An aspartate in a surface loop sits at the heart of this site on the phytocyanin domain of early nodulin-like protein 8 from Arabidopsis thaliana, with leucine, isoleucine and proline side chains nearby. The binder is a 93-residue minibinder. All structures and binding outcomes here are computed predictions, not measurements.

Target sequence: TLYKVGDLDAWGIPIDAKVYSKWPKSHSFKIGDSLLFLYPPSEDSLIQVTPSNFKSCNTKDPILYMNDGNSLFNLTQNGTLYFTSANPGHCTKYQKLLVSVGT

Starting binder: DLRAFADALRAELRELQREEPADVSLSVDPASRTVRASLSARDERGNVIHSEDFSERVPSESDREEFRQWSEGSPVVFARRLRYALLRARRAQ

Co-folded model of the target and the binder:
Amino acid sequence: TLYKVGDLDAWGIPIDAKVYSKWPKSHSFKIGDSLLFLYPPSEDSLIQVTPSNFKSCNTKDPILYMNDGNSLFNLTQNGTLYFTSANPGHCTKYQKLLVSVGT
Amino acid sequence: DLRAFADALRAELRELQREEPADVSLSVDPASRTVRASLSARDERGNVIHSEDFSERVPSESDREEFRQWSEGSPVVFARRLRYALLRARRAQ
Repeated sequence: TLYKVGDLDAWGIPIDAKVYSKWPKSHSFKIGDSLLFLYPPSEDSLIQVTPSNFKSCNTKDPILYMNDGNSLFNLTQNGTLYFTSANPGHCTKYQKLLVSVGT
Repeated sequence: DLRAFADALRAELRELQREEPADVSLSVDPASRTVRASLSARDERGNVIHSEDFSERVPSESDREEFRQWSEGSPVVFARRLRYALLRARRAQ
């Protein structure tokens, strides 16, 4: 299944701090699913980070970096994934997503 | 292709109208591959509290680099931009 992250909120600084904490609760993510992040590349980006960097909003040296505006991420392993934006201020304004993948 | 994009955009704008009352018009010019949208939001008394016009050129999906540059005009990003502008205008009331 392909999920558009955030639905109508897409990927960006959310108007409500809980947008990206609530969105994943409505889904059961499993291996073979995909996440699609839609955002304006001139103003945003997508990074995968470690759990500690997710918590601290440290966006240096991300595990993965994309800025193509329609970033596709395939879920290939069970576990927890942490996403945010590399753009200044975006993570601290709650543009951060935790995805738990199960079989 | 442009028809599939236009259909997707109409669907996203219709969902926006269900969440937030707004006057929306949309036109698509296939010759120039241009999408135009006009949004007006009103309060309970009919006063315009937000008005916004957009015009974006839609690149072919087969041109991945041009599509990347254009992605700010994708249906979901476009609808989000309008929705957030509306919500912020209402919070300022």

At the start, the binder's third helix supplies most of the interface. Its Arg80, Arg83 and Tyr84 meet that aspartate, target Asp9, while its Val76 and Val77 lie against target Leu38, and its Leu87 and Arg91 reach target Ile15. Each mutant is made from and compared with the parent sequence, meaning the best design so far. Replacements always refer to the binder.

## Mutant 1

Binder Ser38 in strand 2, Gln69 in helix 2 and Arg81 in helix 3 make no lasting contact with the target. What does S38T+Q69Y+R81K do?

Prediction: The mutant ranks higher and becomes the parent sequence. None of the new side chains settles on the target, and binder Val77 loses touch with target Leu38, so the contacts do not explain the gain.

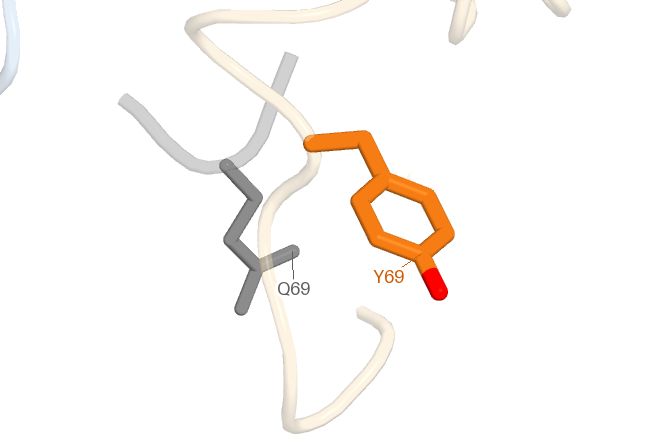
Q69Y, with no target residue near enough to draw; close-ups show old side chains in gray, new ones in orange and target residues in blue. Only one of the repeated predictions is pictured each time, with dashes for its possible hydrogen bonds; a bond that most other predictions lack is treated as absent in the text.

## Mutant 2

In helix 3, Arg80 hydrogen-bonds to the backbone of target Asp9 and Ile13, Arg83 forms a salt bridge with Asp9, and Arg91 bonds to the backbone of Ile15. How does R80S+R83I+R91W fare?

Prediction: It ranks far lower, with no reliable placement on the target. Losing the arginines' charge and long reach probably releases the target loop, though their separate shares are unknown.

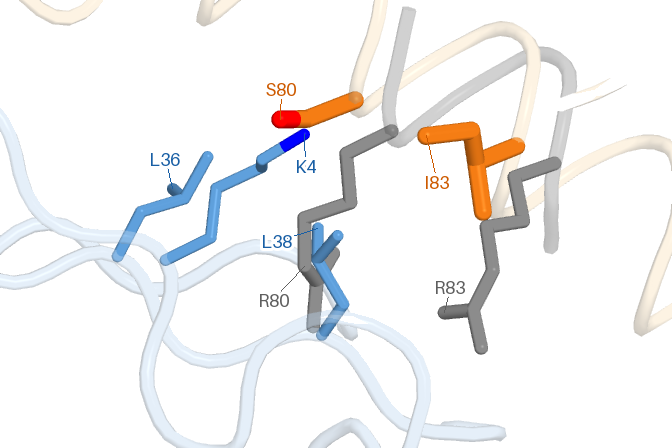
R80S and R83I, with the parent overlaid on the mutant's pose, beside target Lys4, Leu36 and Leu38.

## Mutant 3

Leu16 and Glu19 in binder helix 1 only graze target Leu8, and Ser74 in helix 3 has no steady partner. What follows from L16M+E19H+S74T?

Prediction: Modelled binding is slightly improved, and all three replacements are kept. His19 now rests against Leu8, while Met16 still grazes it and Thr74 stays free. A histidine ring may suit leucine better than a charged carboxylate does, but that replacement is not tested alone.

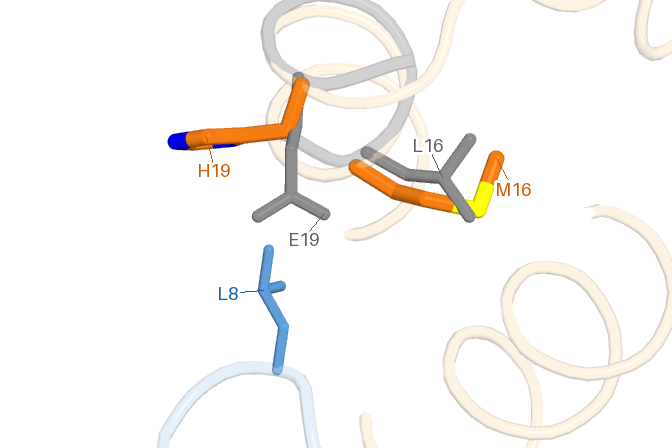
E19H and L16M beside target Leu8.

## Mutant 4

In the current parent sequence, Tyr69 lies against target Tyr39, Pro40, Pro41 and Gly69. Binder Arg83 touches target Leu8 and pairs with Asp9, and Arg91 holds Ile15. Where does Y69W+R83V+R91W rank?

Prediction: Far lower, and no dependable complex forms. Valine cannot make the salt bridge to Asp9, which is one plausible cause; the bulky tryptophans may also fit poorly.

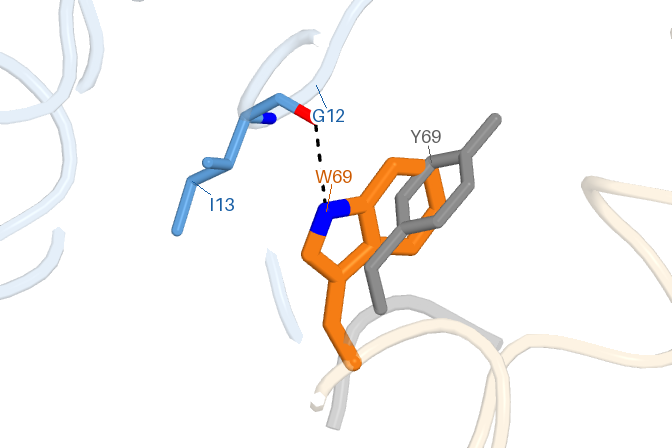
Y69W, with the parent overlaid on the mutant's pose, near target Gly12 and Ile13.

## Mutant 5

Binder Glu72, in a loop, now hydrogen-bonds to target Asn70. Next to the Arg83 salt bridge, binder Tyr84 covers target Pro14 and bonds to Asp9 and the Ile15 backbone. What happens with E72S+R83N+Y84F?

Prediction: Computed binding is greatly reduced, leaving the binder's position uncertain. Phenylalanine keeps the ring but lacks the hydroxyl, and asparagine has no charge, so a weaker hold on Asp9 is a likely reason.

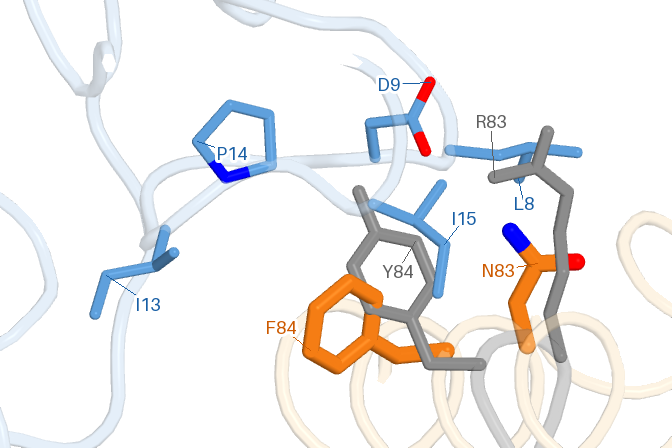
Y84F and R83N with target Leu8, Asp9, Ile13, Pro14 and Ile15.

## Mutant 6

Leu87 in binder helix 3 leans on target Ile15, whereas Leu82 in that helix and Ser71 in the preceding loop have no stable contacts. What is the effect of S71T+L82I+L87I?

Prediction: The mutant slightly outperforms the parent sequence in silico and takes its place. Ile87 keeps the hydrophobic contact with Ile15, and binder Arg91 trades its packing there for a salt bridge with target Asp16. That charge pair may account for the gain, though no single replacement can be credited.

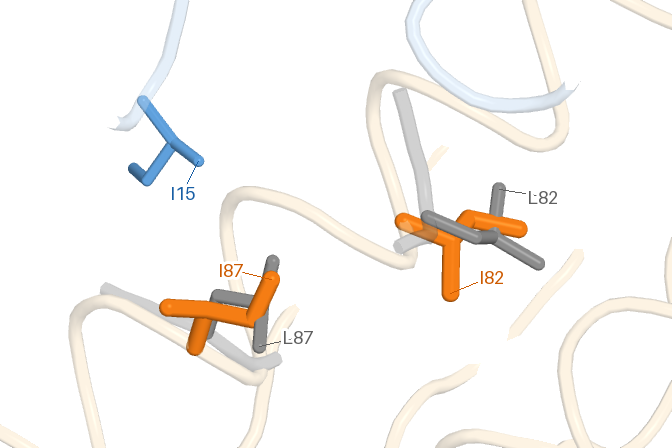
L87I and L82I with target Ile15.

## Mutant 7

Binder Ser32 and Asp63 lie in loops and His50 in strand 3, all without a regular target partner. Does S32T+H50K+D63S make a difference?

Prediction: Modelled binding is essentially unchanged, and the parent sequence stays. The new residues also remain off the target. Binder Arg68 gains hydrogen bonding to target Asn70, with no evident benefit.

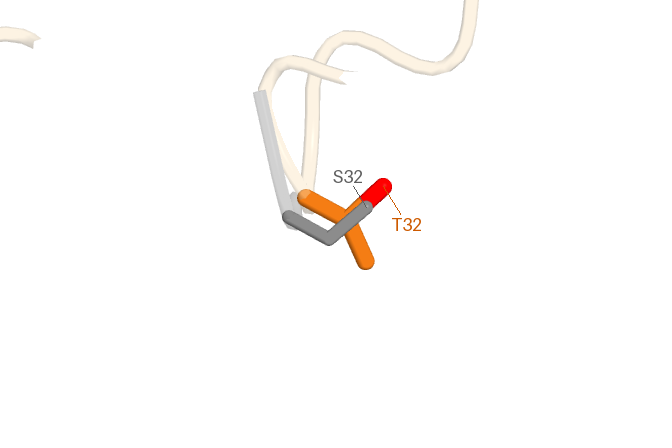
S32T, with no target residue close enough to draw.

## Mutant 8

Like Ser32, binder Ser51 in strand 3 and Glu61 in a loop do not engage the target. How does S32T+S51R+E61D compare?

Prediction: It ranks about level and is not kept. The replaced positions still lack partners. Elsewhere, the backbone of binder Tyr69 bonds to target Asn70 as Glu72 loses its bond there, and binder Trp70 meets target Pro41; these shifts may offset one another.

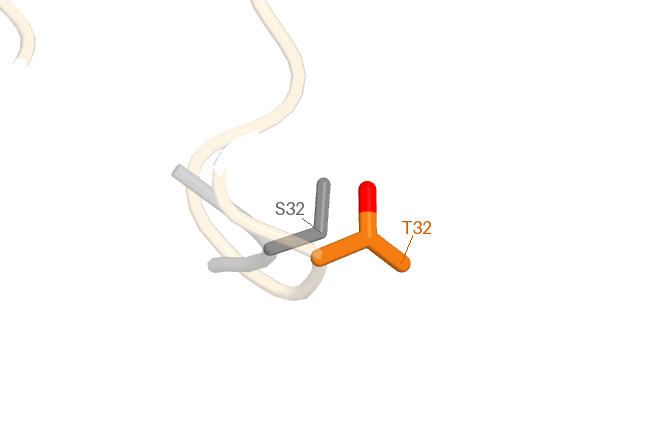
The S32T replacement, with no target residue in drawing range.

## Mutant 9

Binder Tyr69 now sits against target Pro41, Gly69 and Asn70, while Tyr84 spans Asp9, Pro14 and Ile15. What comes of exchanging both rings for charged groups in Y69R+Y84D?

Prediction: The mutant underperforms by a wide margin in silico and finds no convincing pose. Aspartate at 84 would remove the ring packing and bring a negative charge near Asp9, although Arg69 may contribute too.

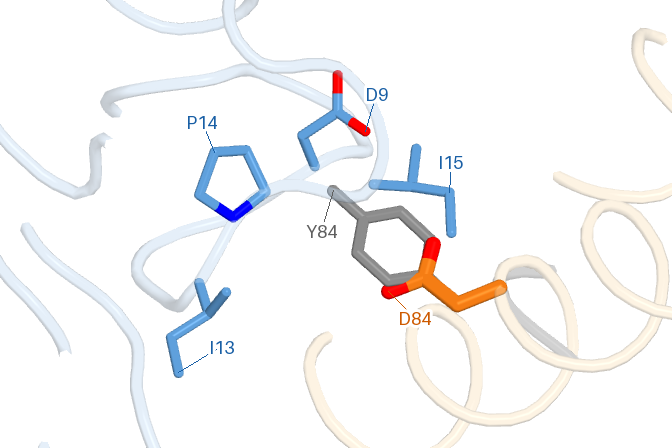
Y84D with target Asp9, Ile13, Pro14 and Ile15.

## Mutant 10

Binder Glu72 bonds to target Asn70, Val76 touches Leu38, and Arg80 bonds to the backbone of Asp9 and Ile13. What does E72P+V76L+R80K bring?

Prediction: The ranking hardly moves, so the parent sequence is retained. Pro72 still touches Asn70, and Lys80 lies against Asp9 without the backbone bonds. The larger Leu76 reaches target Leu8 as well as Leu38, and binder Thr71 and Val77 gain packing, while Arg83 leaves Leu8. Either the lost hydrogen bonds matter little or the added packing compensates.

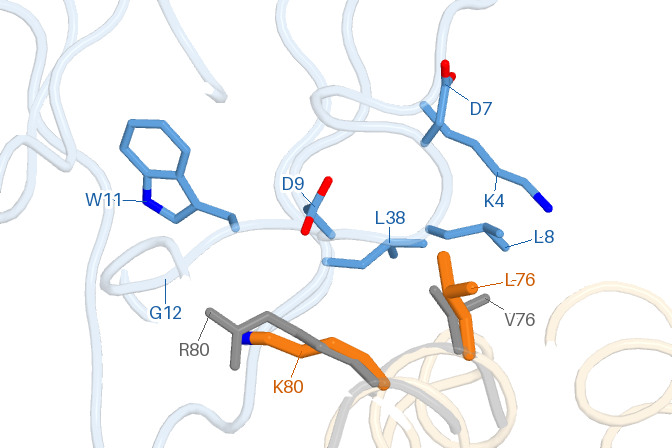
R80K and V76L among target residues including Leu8, Asp9, Gly12 and Leu38.

## Mutant 11

Glu15 in binder helix 1 rests on target Leu8, Glu72 bonds to Asn70, and Arg91 pairs with Asp16. What is expected of E15G+E72S+R91Y?

Prediction: Expected binding is sharply reduced, with no trustworthy arrangement of the two proteins. Glycine offers Leu8 no side chain and tends to loosen helices, and tyrosine cannot form the salt bridge. Position 72 seems a less likely cause, since mutant 10 tolerates proline there.

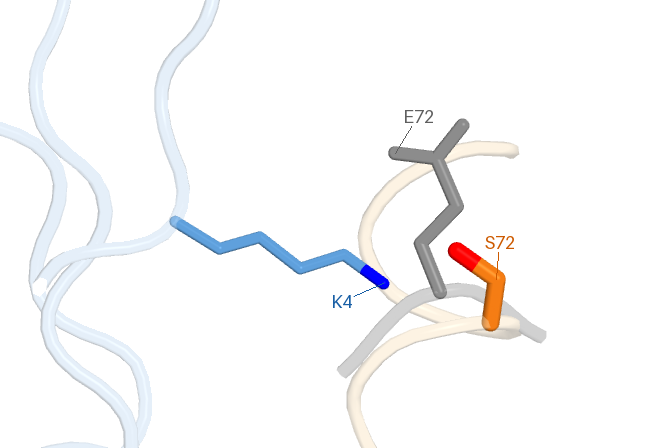
E72S, with the parent overlaid on the mutant's pose, near target Lys4.

## Mutant 12

Binder Glu12, originally paired with target Lys4, now just brushes Leu8. Tyr69 and Tyr84 still lie against target Pro41 and Pro14, respectively. How do three arginines perform in E12R+Y69R+Y84R?

Prediction: They rank far lower, and the binder has no settled position. A positive charge might seem a match for Asp9, but arginine probably cannot reproduce the fit of the Tyr84 ring. Y69R, shared with mutant 9, is another possible cause.

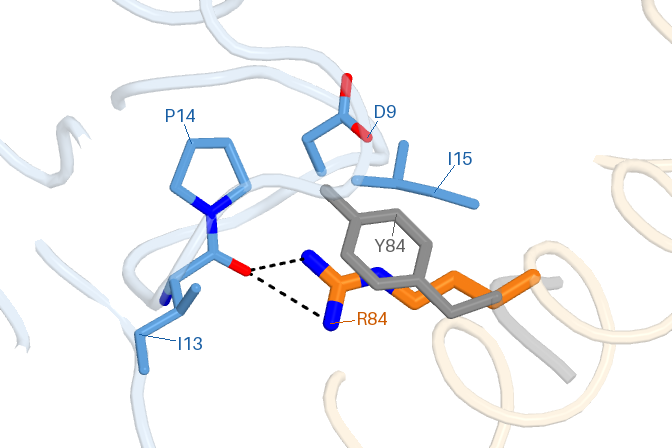
Y84R with target Asp9, Ile13, Pro14 and Ile15.

## Mutant 13

Binder Tyr84 and Arg91 make polar links to target Asp9 and Asp16, close to the nonpolar Pro14 and Ile15. What if both become leucine, in Y84L+R91L?

Prediction: Modelled binding falls steeply, and no clear pose emerges. Leucine's side chain forms neither hydrogen bonds nor salt bridges, which suggests that hydrophobic contact alone does not satisfy this loop.

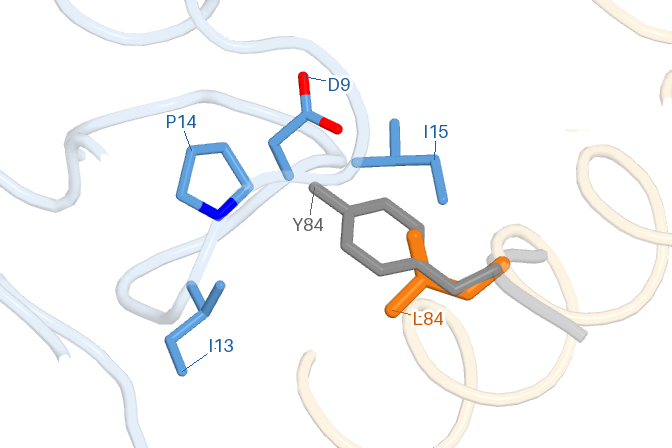
Y84L with target Asp9, Ile13, Pro14 and Ile15.

## Mutant 14

Near opposite ends of helix 3, Val76 contacts target Leu38 and Arg91 pairs with target Asp16. What results from V76A+R91A?

Prediction: The mutant ranks lower, though it still docks. Ala76 scarcely reaches Leu38 and Ala91 has no partner, while binder Thr71 gains contact with target Pro41 and Gly69. The shortened side chains appear to help the interface without being required for a pose.

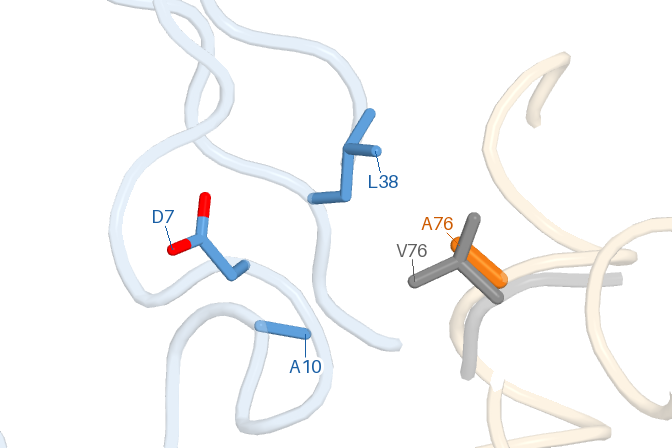
V76A with target Asp7, Ala10 and Leu38.

## Mutant 15

Arg68 in binder helix 2 skims target Asn70, Val77 nestles against Tyr39 and Pro40, and Arg83 engages Leu8 and Asp9. Where does R68Q+V77P+R83H land?

Prediction: Far below the parent sequence, without a credible docking. Proline may distort helix 3, and histidine, shorter than arginine and mostly neutral, is probably a poor partner for Asp9.

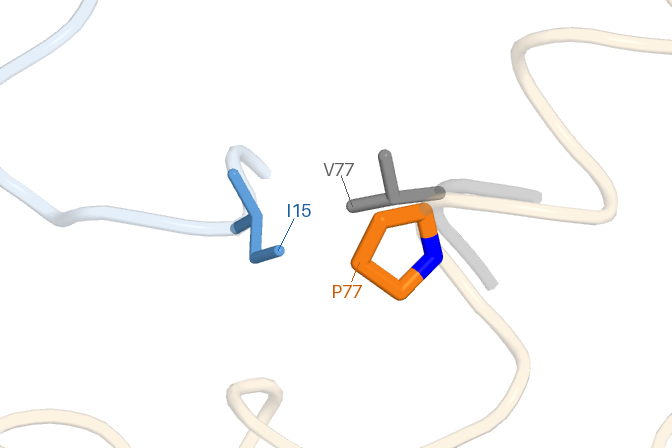
V77P, with the parent overlaid on the mutant's pose, near target Ile15.

## Mutant 16

Binder His19 and Arg83 both touch target Leu8, with Arg83 also bridging to Asp9. How does the more hydrophobic H19V+R83L behave?

Prediction: It underperforms heavily in silico and cannot be placed with confidence. Nonpolar side chains could suit Leu8 but cannot pair with Asp9. Every mutant lacking Arg83 fares this way, which points to the salt bridge, although each carries other replacements.

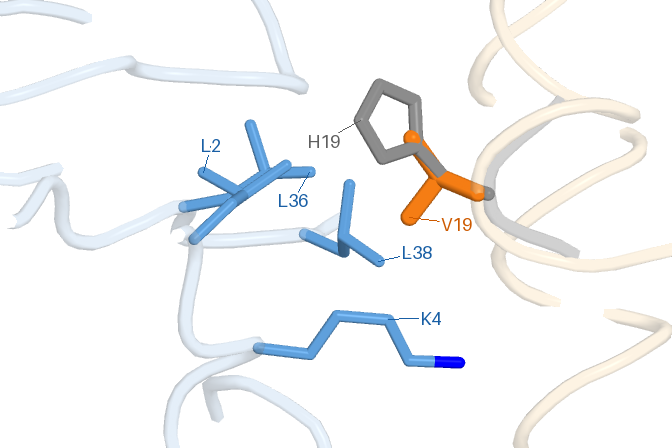
H19V, with the parent overlaid on the mutant's pose, near target Leu2, Lys4, Leu36 and Leu38.

## Mutant 17

Neighbors Ser51 and Glu52 in binder strand 3 have no persistent target contact. What does S51R+E52Q change?

Prediction: Computed binding is slightly improved, and both replacements are carried forward. Neither new residue engages the target, so contacts offer no explanation. A more positive net charge might suit the acidic loop, but that is conjecture, and mutant 8 includes S51R without a gain.

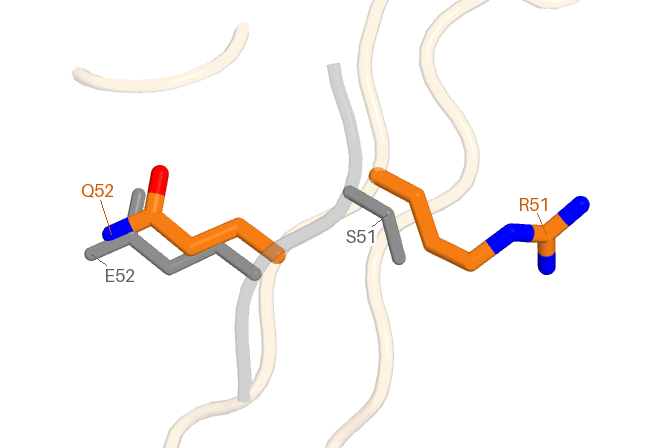
S51R and E52Q, with no target residue near enough to show.

## What the target wants

Mutant 17 is the best design overall: DLRAFADALRAELREMQRHEPADVSLSVDPASRTVRATLSARDERGNVIHRQDFSERVPSESDREEFRYWTEGTPVVFARKIRYALIRARRAQ

It combines the replacements of mutants 1, 3, 6 and 17 and ranks far higher than the start, with moderate confidence in its predicted interface.

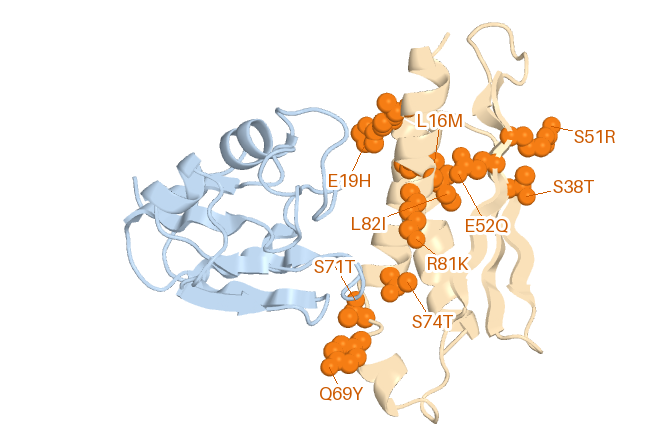
The final complex, with the target in pale blue, the binder in pale orange and side chains that differ from the start as orange spheres.

The predictions favor a helix laid along the target loop from Leu8 to Asp16. At its center they favor arginine at binder position 83, to pair with Asp9, and tyrosine at 84, to combine hydrogen bonding with ring packing on Pro14 and Ile15. Binder Arg80 adds bonds to the loop's backbone, though lysine is tolerated in one combination, and Arg91 supplies a positive partner for Asp16.

Around this polar center, the favored side chains provide packing: valine or leucine at binder position 76 for target Leu38, Val77 for Tyr39 and Pro40, Ile87 and Arg88 for Ile15, Glu15 and His19 for Leu8, and Thr71 for Gly69 and Asn70.

The predictions disfavor every tested combination that removes binder Arg83, Tyr84 or Arg91, and proline or glycine in the contacting helices also looks risky. Because replacements always come in groups, these preferences are inferred from patterns across mutants.